The target is a DUF883 domain-containing protein from Pseudomonadota.

Target sequence: MRDDSREAERLETIAELGDLLAVLREMGQRLANESHGSAYSGVQAFNASLHQAHVQLEQIREAGKGG

Starting antibody Fv, with heavy and light chains each numbered sequentially: VH: QVQLQQPGAELVKPGASVKLSCKASGYTFTSSTMNWVKQRPGQGLEWIGNIDASDGDTNYNERFKSKATLTVDTSSSTAYMQLSSLTSDDSAVYYCARSSVLESIIGYWGQGTLVTVSA VL: EIVMTQAAPSVPVTPGESVSISCRSSKSLLTRFGLDALYWFLQRPGQSPQLLIYRNIFRYSGVPDRFSGSGSGTAFTLRISRVEAEDVGVYYCLQRRQRTATFGAGTKLELK

Folding the sequences together gives this model.
Amino acid sequence: MRDDSREAERLETIAELGDLLAVLREMGQRLANESHGSAYSGVQAFNASLHQAHVQLEQIREAGKGG
Amino acid sequence: QVQLQQPGAELVKPGASVKLSCKASGYTFTSSTMNWVKQRPGQGLEWIGNIDASDGDTNYNERFKSKATLTVDTSSSTAYMQLSSLTSDDSAVYYCARSSVLESIIGYWGQGTLVTVSA
Amino acid sequence: EIVMTQAAPSVPVTPGESVSISCRSSKSLLTRFGLDALYWFLQRPGQSPQLLIYRNIFRYSGVPDRFSGSGSGTAFTLRISRVEAEDVGVYYCLQRRQRTATFGAGTKLELK
Repeated sequence: MRDDSREAERLETIAELGDLLAVLREMGQRLANESHGSAYSGVQAFNASLHQAHVQLEQIREAGKGG
Repeated sequence: QVQLQQPGAELVKPGASVKLSCKASGYTFTSSTMNWVKQRPGQGLEWIGNIDASDGDTNYNERFKSKATLTVDTSSSTAYMQLSSLTSDDSAVYYCARSSVLESIIGYWGQGTLVTVSA
Repeated sequence: EIVMTQAAPSVPVTPGESVSISCRSSKSLLTRFGLDALYWFLQRPGQSPQLLIYRNIFRYSGVPDRFSGSGSGTAFTLRISRVEAEDVGVYYCLQRRQRTATFGAGTKLELK
């Protein structure tokens, strides 16, 4: 019972982070479409970091499922 | 591109059961949660429940716990909802709708299956 | 259980004008990060519902900027500026504060 409540809070936090990452990834794509040259390359690097954060968040969620 | 394919209609008799399917494509099925939503003719939307396609974990609206059973078949990327002990109140359109396990949004919807319960 | 109330079953509007649609929840939808677990959907006649707004203030991909959400906690408003004929349909709020979800009863937007 206590583990269910703690897990529910953890999943809620993960969902909030996931939604914020989705916003940032969309904004990053818009910025890439508006950029050129070295600015475009910088935005691509930034967007790669957002992708990494998304991958890590998925791993964090799966690790909590434990087996 | 994400697609959720549902049969257009099901005609069933009172007292029977029906198993509605939702076949998914265009995304990693096991990284998602499938939601099911009921809409009676001329009425609003009712959330029935959802199922995590990775481990089969379910959450139900209390009103539907004795009516609906949610399952997945990961080998066919298909989500199922079984409705039991059908009555005329179960005549409705039933939508499946997908969200990512990492996001709370329900962004992709099937076309719905019209279930008609008639003697 | 969290009850979602959309007090107006319909709202008439003249094309080109702005309209607001209200939604209230029986419990606060505000979360730890200050994001409300409140979502807006549109169902056009004969179509599946489509997501418009998530976390009260973020437009979903492809949604025009004339749609916006406001409010917080227990009281929320969807504003549609410069209403177009294609905005006709039923608007639903949805809460997902916990692992379950609840729709409001819907508000039908009608052209005068």

Every structure and binding outcome here comes from computation, not from experiment.

The first design makes the change heavy Glu103→Asn and is predicted to bind about as tightly as the starting antibody, which remains the baseline. In CDR-H3, Glu103 only grazes target Gly18, Asp19 and Ala22, while Asn rests against Gly18 and Asp19. Removing a negative charge beside an aspartate brings no evident benefit.

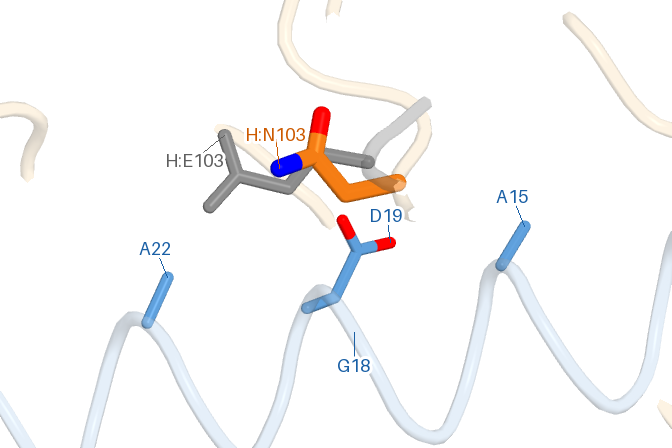
Heavy Glu103→Asn beside target Gly18, Asp19 and Ala22, with the old side chain gray, the new one orange and the target blue. Here and below, any dashes link polar atoms that lie close in one sampled model; only those that persist from model to model count as bonds in the text.

Combining heavy Asp52→Ser with light Leu35→Phe and Tyr54→Trp gives weaker predicted binding, and the changes are dropped. In the baseline, heavy Asp52 forms salt bridges with target Arg61 and Lys65, light Leu35 lies against target Glu16 and Leu20, and light Tyr54 covers target Val23. The variant cannot be placed reliably, so lost charge pairing and added bulk are only possible causes.

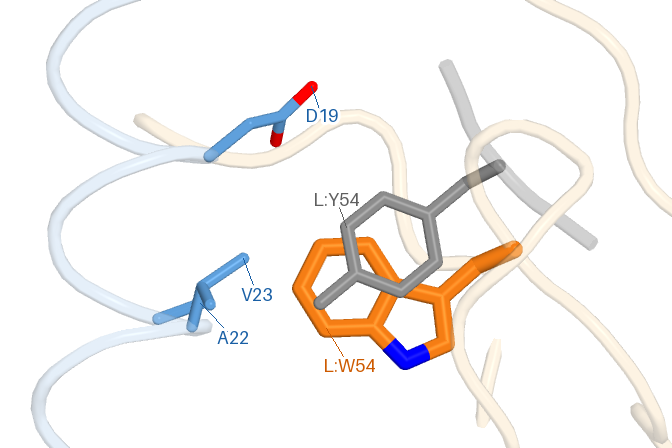
Light Tyr54→Trp near target Asp19, Ala22 and Val23.

With heavy Ser54→Trp and Glu103→His, predicted binding is essentially unchanged, and the baseline stays. Position 54, in CDR-H2, trades a hydrogen bond to target Lys65 for contact with Glu62, while heavy His103 only brushes target Ala15.

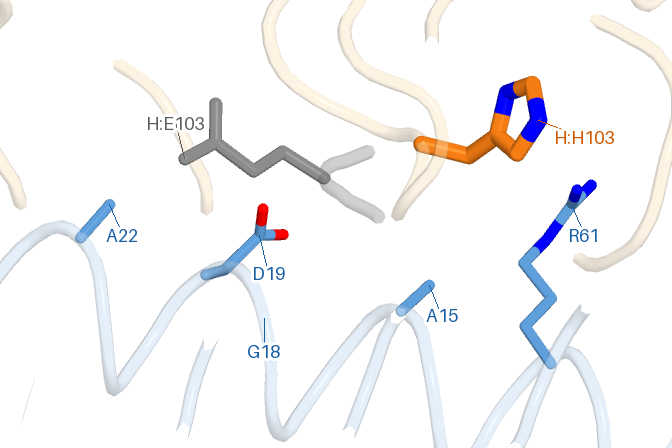
Heavy Glu103→His near target Ala15, Gly18 and Asp19.

The design with heavy Leu102→Ile is predicted to bind more tightly and becomes the baseline. Ile keeps this CDR-H3 position's contacts with target His54, Leu57, Glu58 and Arg61 and also reaches Ile14, while heavy Glu103 settles against target Gly18. The two side chains are the same size, so the gain probably comes from shape: branching nearer the backbone seems to suit this partly hydrophobic site.

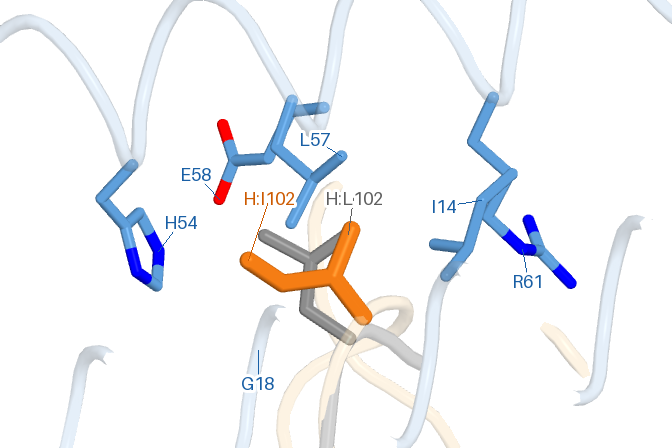
Heavy Leu102→Ile among target Ile14, His54, Leu57, Glu58 and Arg61.

Heavy Ser31→Lys and Asp52→Lys, together with light Ser61→Asn, are predicted to weaken binding and are not kept. Heavy Lys31 gains a salt bridge to target Glu58, and light Asn61 meets target Glu26. Heavy Lys52 pairs with target Glu62 but puts a positive charge beside Arg61 and Lys65, the former partners of Asp52, and heavy Ser54 loses its hydrogen bond. Repulsion may contribute, though no change is isolated.

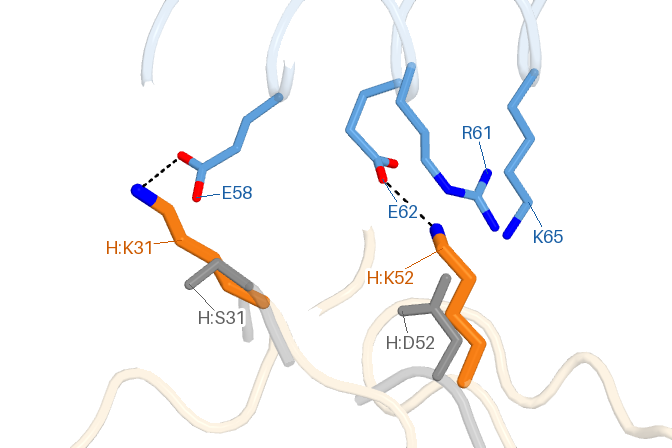
Heavy Asp52→Lys and Ser31→Lys near target Glu58, Arg61, Glu62 and Lys65.

A design carrying heavy Ser100→His and light Phe33→Leu and Leu35→Asp is predicted to bind more weakly, so the baseline holds. Heavy His100 makes fuller contact with target His54 and Glu58. In CDR-L1, however, Leu33 loses the ring's contact with target Thr13, and Asp35 gives up packing against target Glu16 and Leu20 while bringing a like charge near Glu16. These light-chain losses plausibly outweigh the heavy-chain gains.

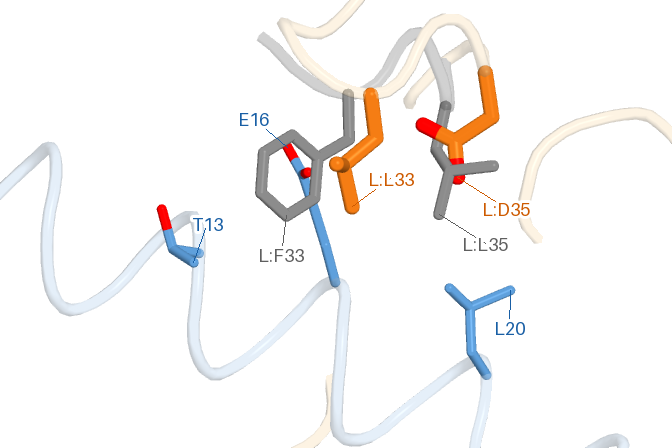
Light Phe33→Leu and Leu35→Asp beside target Thr13, Glu16 and Leu20.

Heavy Ile102→Tyr leaves predicted binding about level, and Ile stays. The ring loses target Ile14 and Arg61 but reaches Gly18 and hydrogen-bonds to His54. The site evidently has room for a larger residue, with new contacts perhaps offsetting the old.

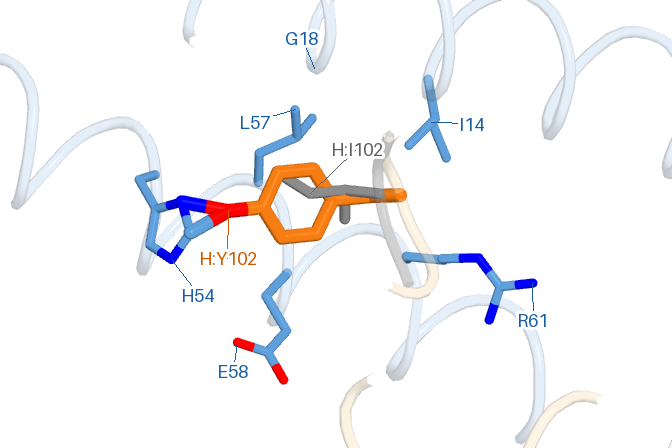
Heavy Ile102→Tyr among target Ile14, Gly18, His54 and Arg61.

Predicted binding is weaker with heavy Ile102→Leu, heavy Glu103→Thr and light Phe33→Tyr, and none is retained. Heavy Thr103 keeps the contact with target Gly18, and light Tyr33 adds a hydrogen bond to target Thr13. Heavy Leu102 no longer reaches target Ile14. Given the earlier comparison of Leu and Ile alone, this reversion is the likeliest cause.

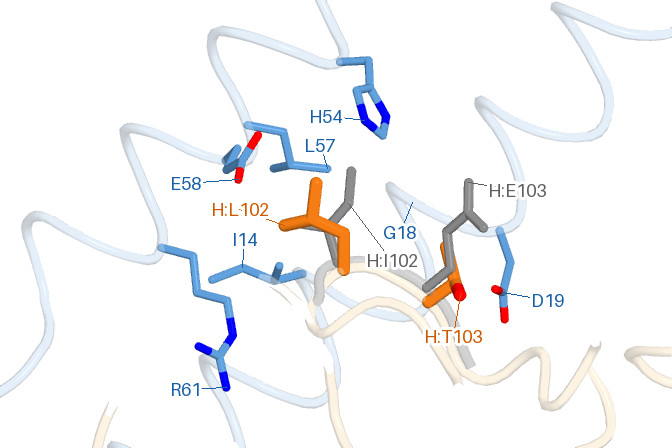
Heavy Ile102→Leu and Glu103→Thr near target Ile14, Gly18 and Leu57.

The single change light Arg55→Tyr is predicted to bind far more weakly and is discarded. In CDR-L2, Arg55 lies against target Glu16 and Asp19 and forms a salt bridge with Asp19. The variant has no dependable modelled pose, but a neutral ring cannot replace that charge pairing, which suggests that this acidic patch needs a positive partner.

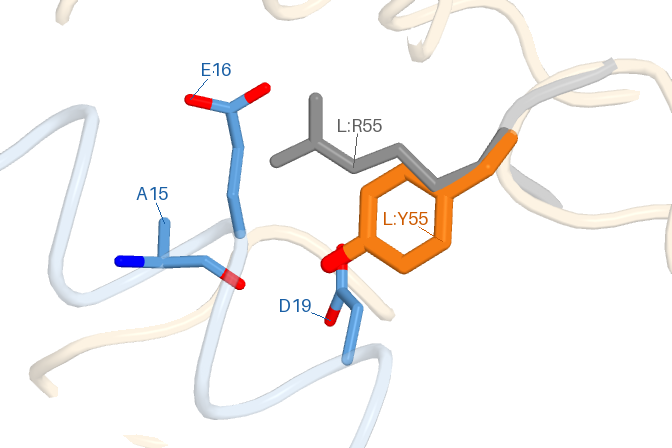
Light Arg55→Tyr, overlaid on the baseline's pose, near target Ala15, Glu16 and Asp19.

For light Leu35→Phe, Tyr54→Gly and Phe58→Tyr, the prediction is much weaker binding, and the baseline stands. The original residues together cover target Leu20 and Val23, and Gly would remove a whole ring from that hydrophobic patch. The variant's position on the target is uncertain, so blame cannot be assigned. Light Leu35→Phe also appeared in an earlier weaker design, but never alone.

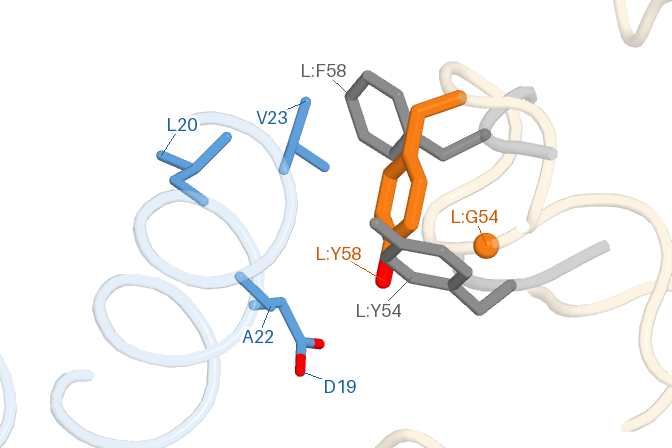
Light Phe58→Tyr and Tyr54→Gly near target Leu20 and Val23.

Heavy Asp52→Arg with Asp55→Ala makes little difference to predicted binding and is not adopted. Both aspartates' salt bridges to the target disappear. Arg52 lies along target Arg61 and Lys65 despite their like charge and pairs with Glu62, while Ala55 hardly reaches Lys65. The acidic pair is therefore replaceable, and a positive charge at heavy 52 cannot by itself explain the weaker Lys52 design.

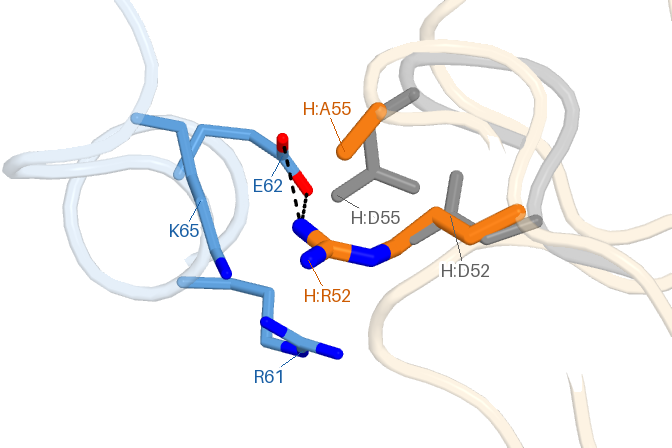
Heavy Asp52→Arg and Asp55→Ala beside target Arg61, Glu62 and Lys65.

The design with heavy Ser54→Tyr is predicted to bind much like the baseline, which stays. As Trp did, Tyr exchanges the hydrogen bond to target Lys65 for contact with Glu62, apparently an even trade.

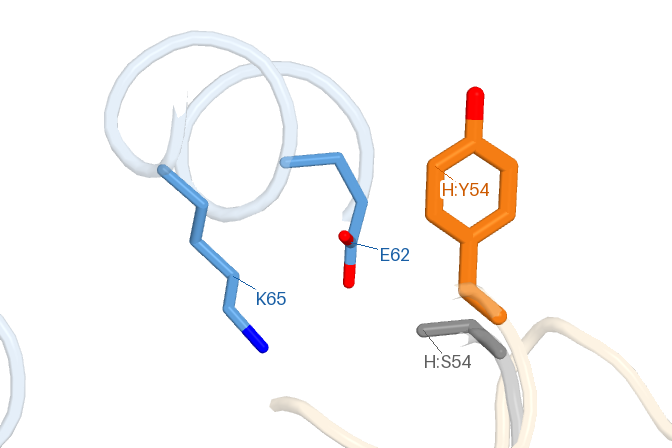
Heavy Ser54→Tyr near target Glu62 and Lys65.

Pairing heavy Asp55→Tyr with Glu103→Asn yields no clear shift in predicted binding, and neither is carried forward. Tyr55 gives up the salt bridge to target Lys65 but keeps touching it and hydrogen-bonds to Glu62. Heavy Asp57 now pairs with Lys65, which may compensate. Heavy Asn103 again rests against target Gly18 and Asp19.

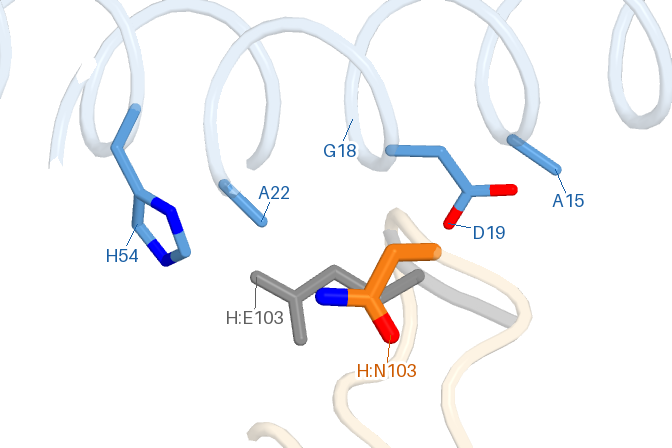
Heavy Glu103→Asn near target Gly18, Asp19 and Ala22.

Heavy Ser100→Asp and Val101→Asn are predicted to tighten binding, and both enter the baseline. Where Ser100 only skimmed the target, Asp hydrogen-bonds to His54. Asn101 keeps Val's packing and backbone hydrogen bond with target Arg61, and heavy Glu103 gains a salt bridge to target Arg25. Better polar pairing along CDR-H3 is a reasonable explanation, though the credit belongs to the two changes jointly.

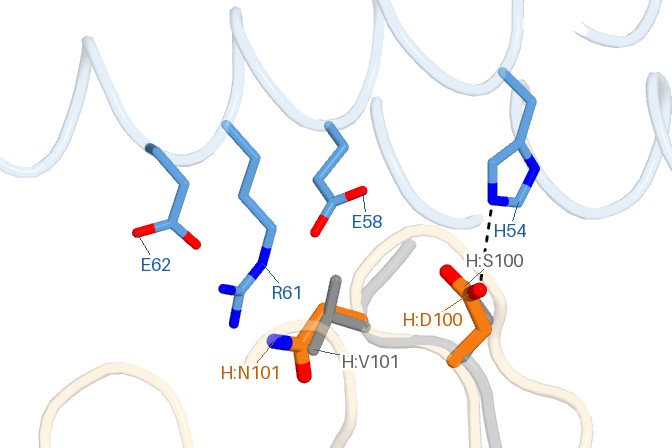
Heavy Val101→Asn and Ser100→Asp beside target His54, Glu58 and Arg61.

With heavy Thr33→Ile, heavy Ser104→Thr and light Arg96→His, the design is predicted to bind more tightly and becomes the new baseline. Heavy Thr104 preserves Ser's backbone and side-chain hydrogen bonds to target Asp19. Heavy Ile33 just reaches target Arg61, and light 96 makes no steady contact before or after. Heavy Asn101 now touches and hydrogen-bonds to target Glu58. The changed residues' own contacts explain little, so the effect may be indirect, through loop positioning.

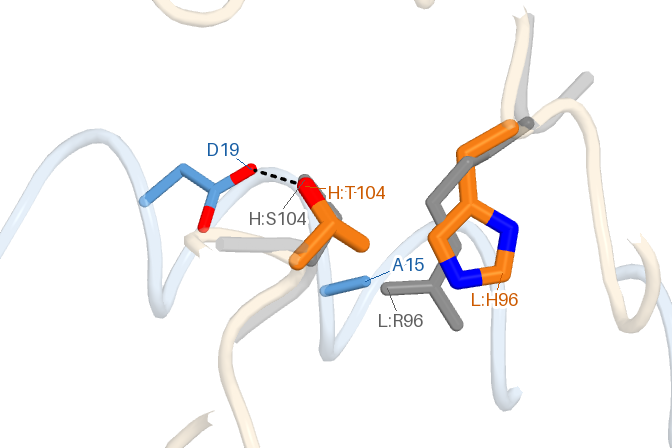
Heavy Ser104→Thr and light Arg96→His near target Ala15 and Asp19.

Light Arg32→Lys plus Arg99→Leu is predicted to bind about equally well, leaving the baseline in place. Lys32 keeps the hydrogen bond to target Thr13, loses Glu9 and adds a backbone hydrogen bond to Glu16. Light Leu99 lies against target Ala8 and Leu11, but light Thr31 loses its packing with target Glu12 and Glu16.

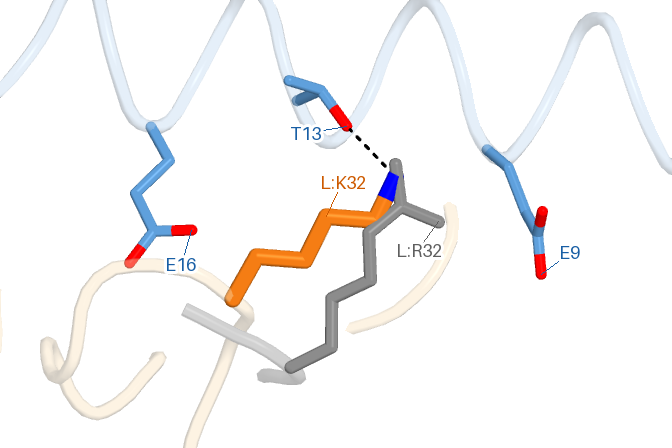
Light Arg32→Lys near target Glu9, Thr13 and Glu16.

On its own, light Arg99→Leu has no appreciable predicted effect and is not kept. In CDR-L3, Arg only grazes target Leu11, whereas Leu contacts both Ala8 and Leu11. Light Thr31 again loses target Glu12, and heavy Glu103 sits close to the like-charged target Asp19, which may cancel the hydrophobic gain.

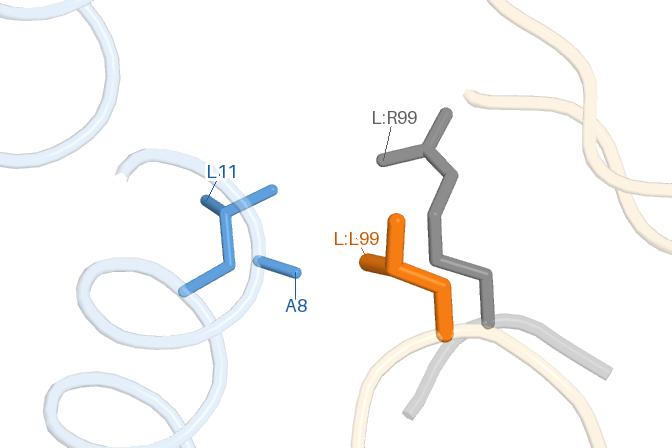
Light Arg99→Leu beside target Ala8 and Leu11.

The best design carries heavy Thr33→Ile, Ser100→Asp, Val101→Asn, Leu102→Ile and Ser104→Thr, plus light Arg96→His. It has a confidently modelled interface and is predicted to bind far more tightly than the starting antibody.

Its sequence: VH: QVQLQQPGAELVKPGASVKLSCKASGYTFTSSIMNWVKQRPGQGLEWIGNIDASDGDTNYNERFKSKATLTVDTSSSTAYMQLSSLTSDDSAVYYCARSDNIETIIGYWGQGTLVTVSA VL: EIVMTQAAPSVPVTPGESVSISCRSSKSLLTRFGLDALYWFLQRPGQSPQLLIYRNIFRYSGVPDRFSGSGSGTAFTLRISRVEAEDVGVYYCLQHRQRTATFGAGTKLELK

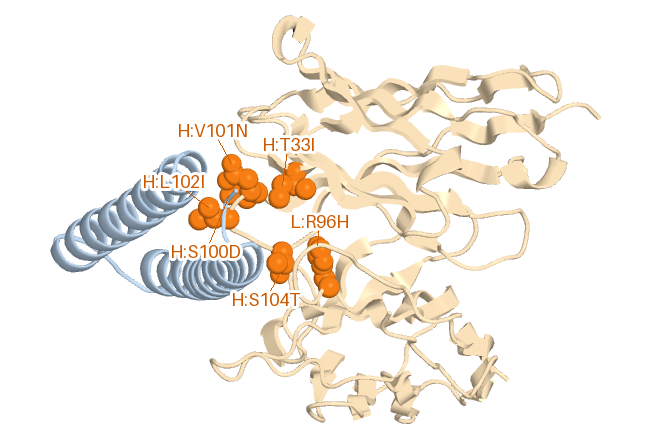
The final complex, with the target pale blue, the antibody pale orange and side chains that differ from the start as orange spheres.

The predictions favor a CDR-H3 that combines a hydrophobic center with polar neighbors against the target's helices. Heavy 102 does better with Ile than Leu, reaching target Ile14 as well as Leu57, and also tolerates Tyr. Around it, the favored set is heavy Asp100 and Asn101, hydrogen-bonding to target His54, Glu58 and Arg61, and a small hydroxyl residue at heavy 104 facing target Asp19.

In the light chain, the predictions favor keeping Arg55 against target Asp19, the clearest single requirement. Light Arg97 pairs with target Glu12 but is never varied. Light Phe33 against target Thr13 and Glu16, and light Leu35, Tyr54 and Phe58 over the Leu20 and Val23 patch, are best left in place, although the evidence comes only from combined changes. On the same terms, avoid an acid or a bulky ring at light 35 and Gly at light 54. Heavy 52, 54 and 55, facing target Arg61, Glu62 and Lys65, accept several substitutions, as does light 99, but their extra contacts bring no predicted gain.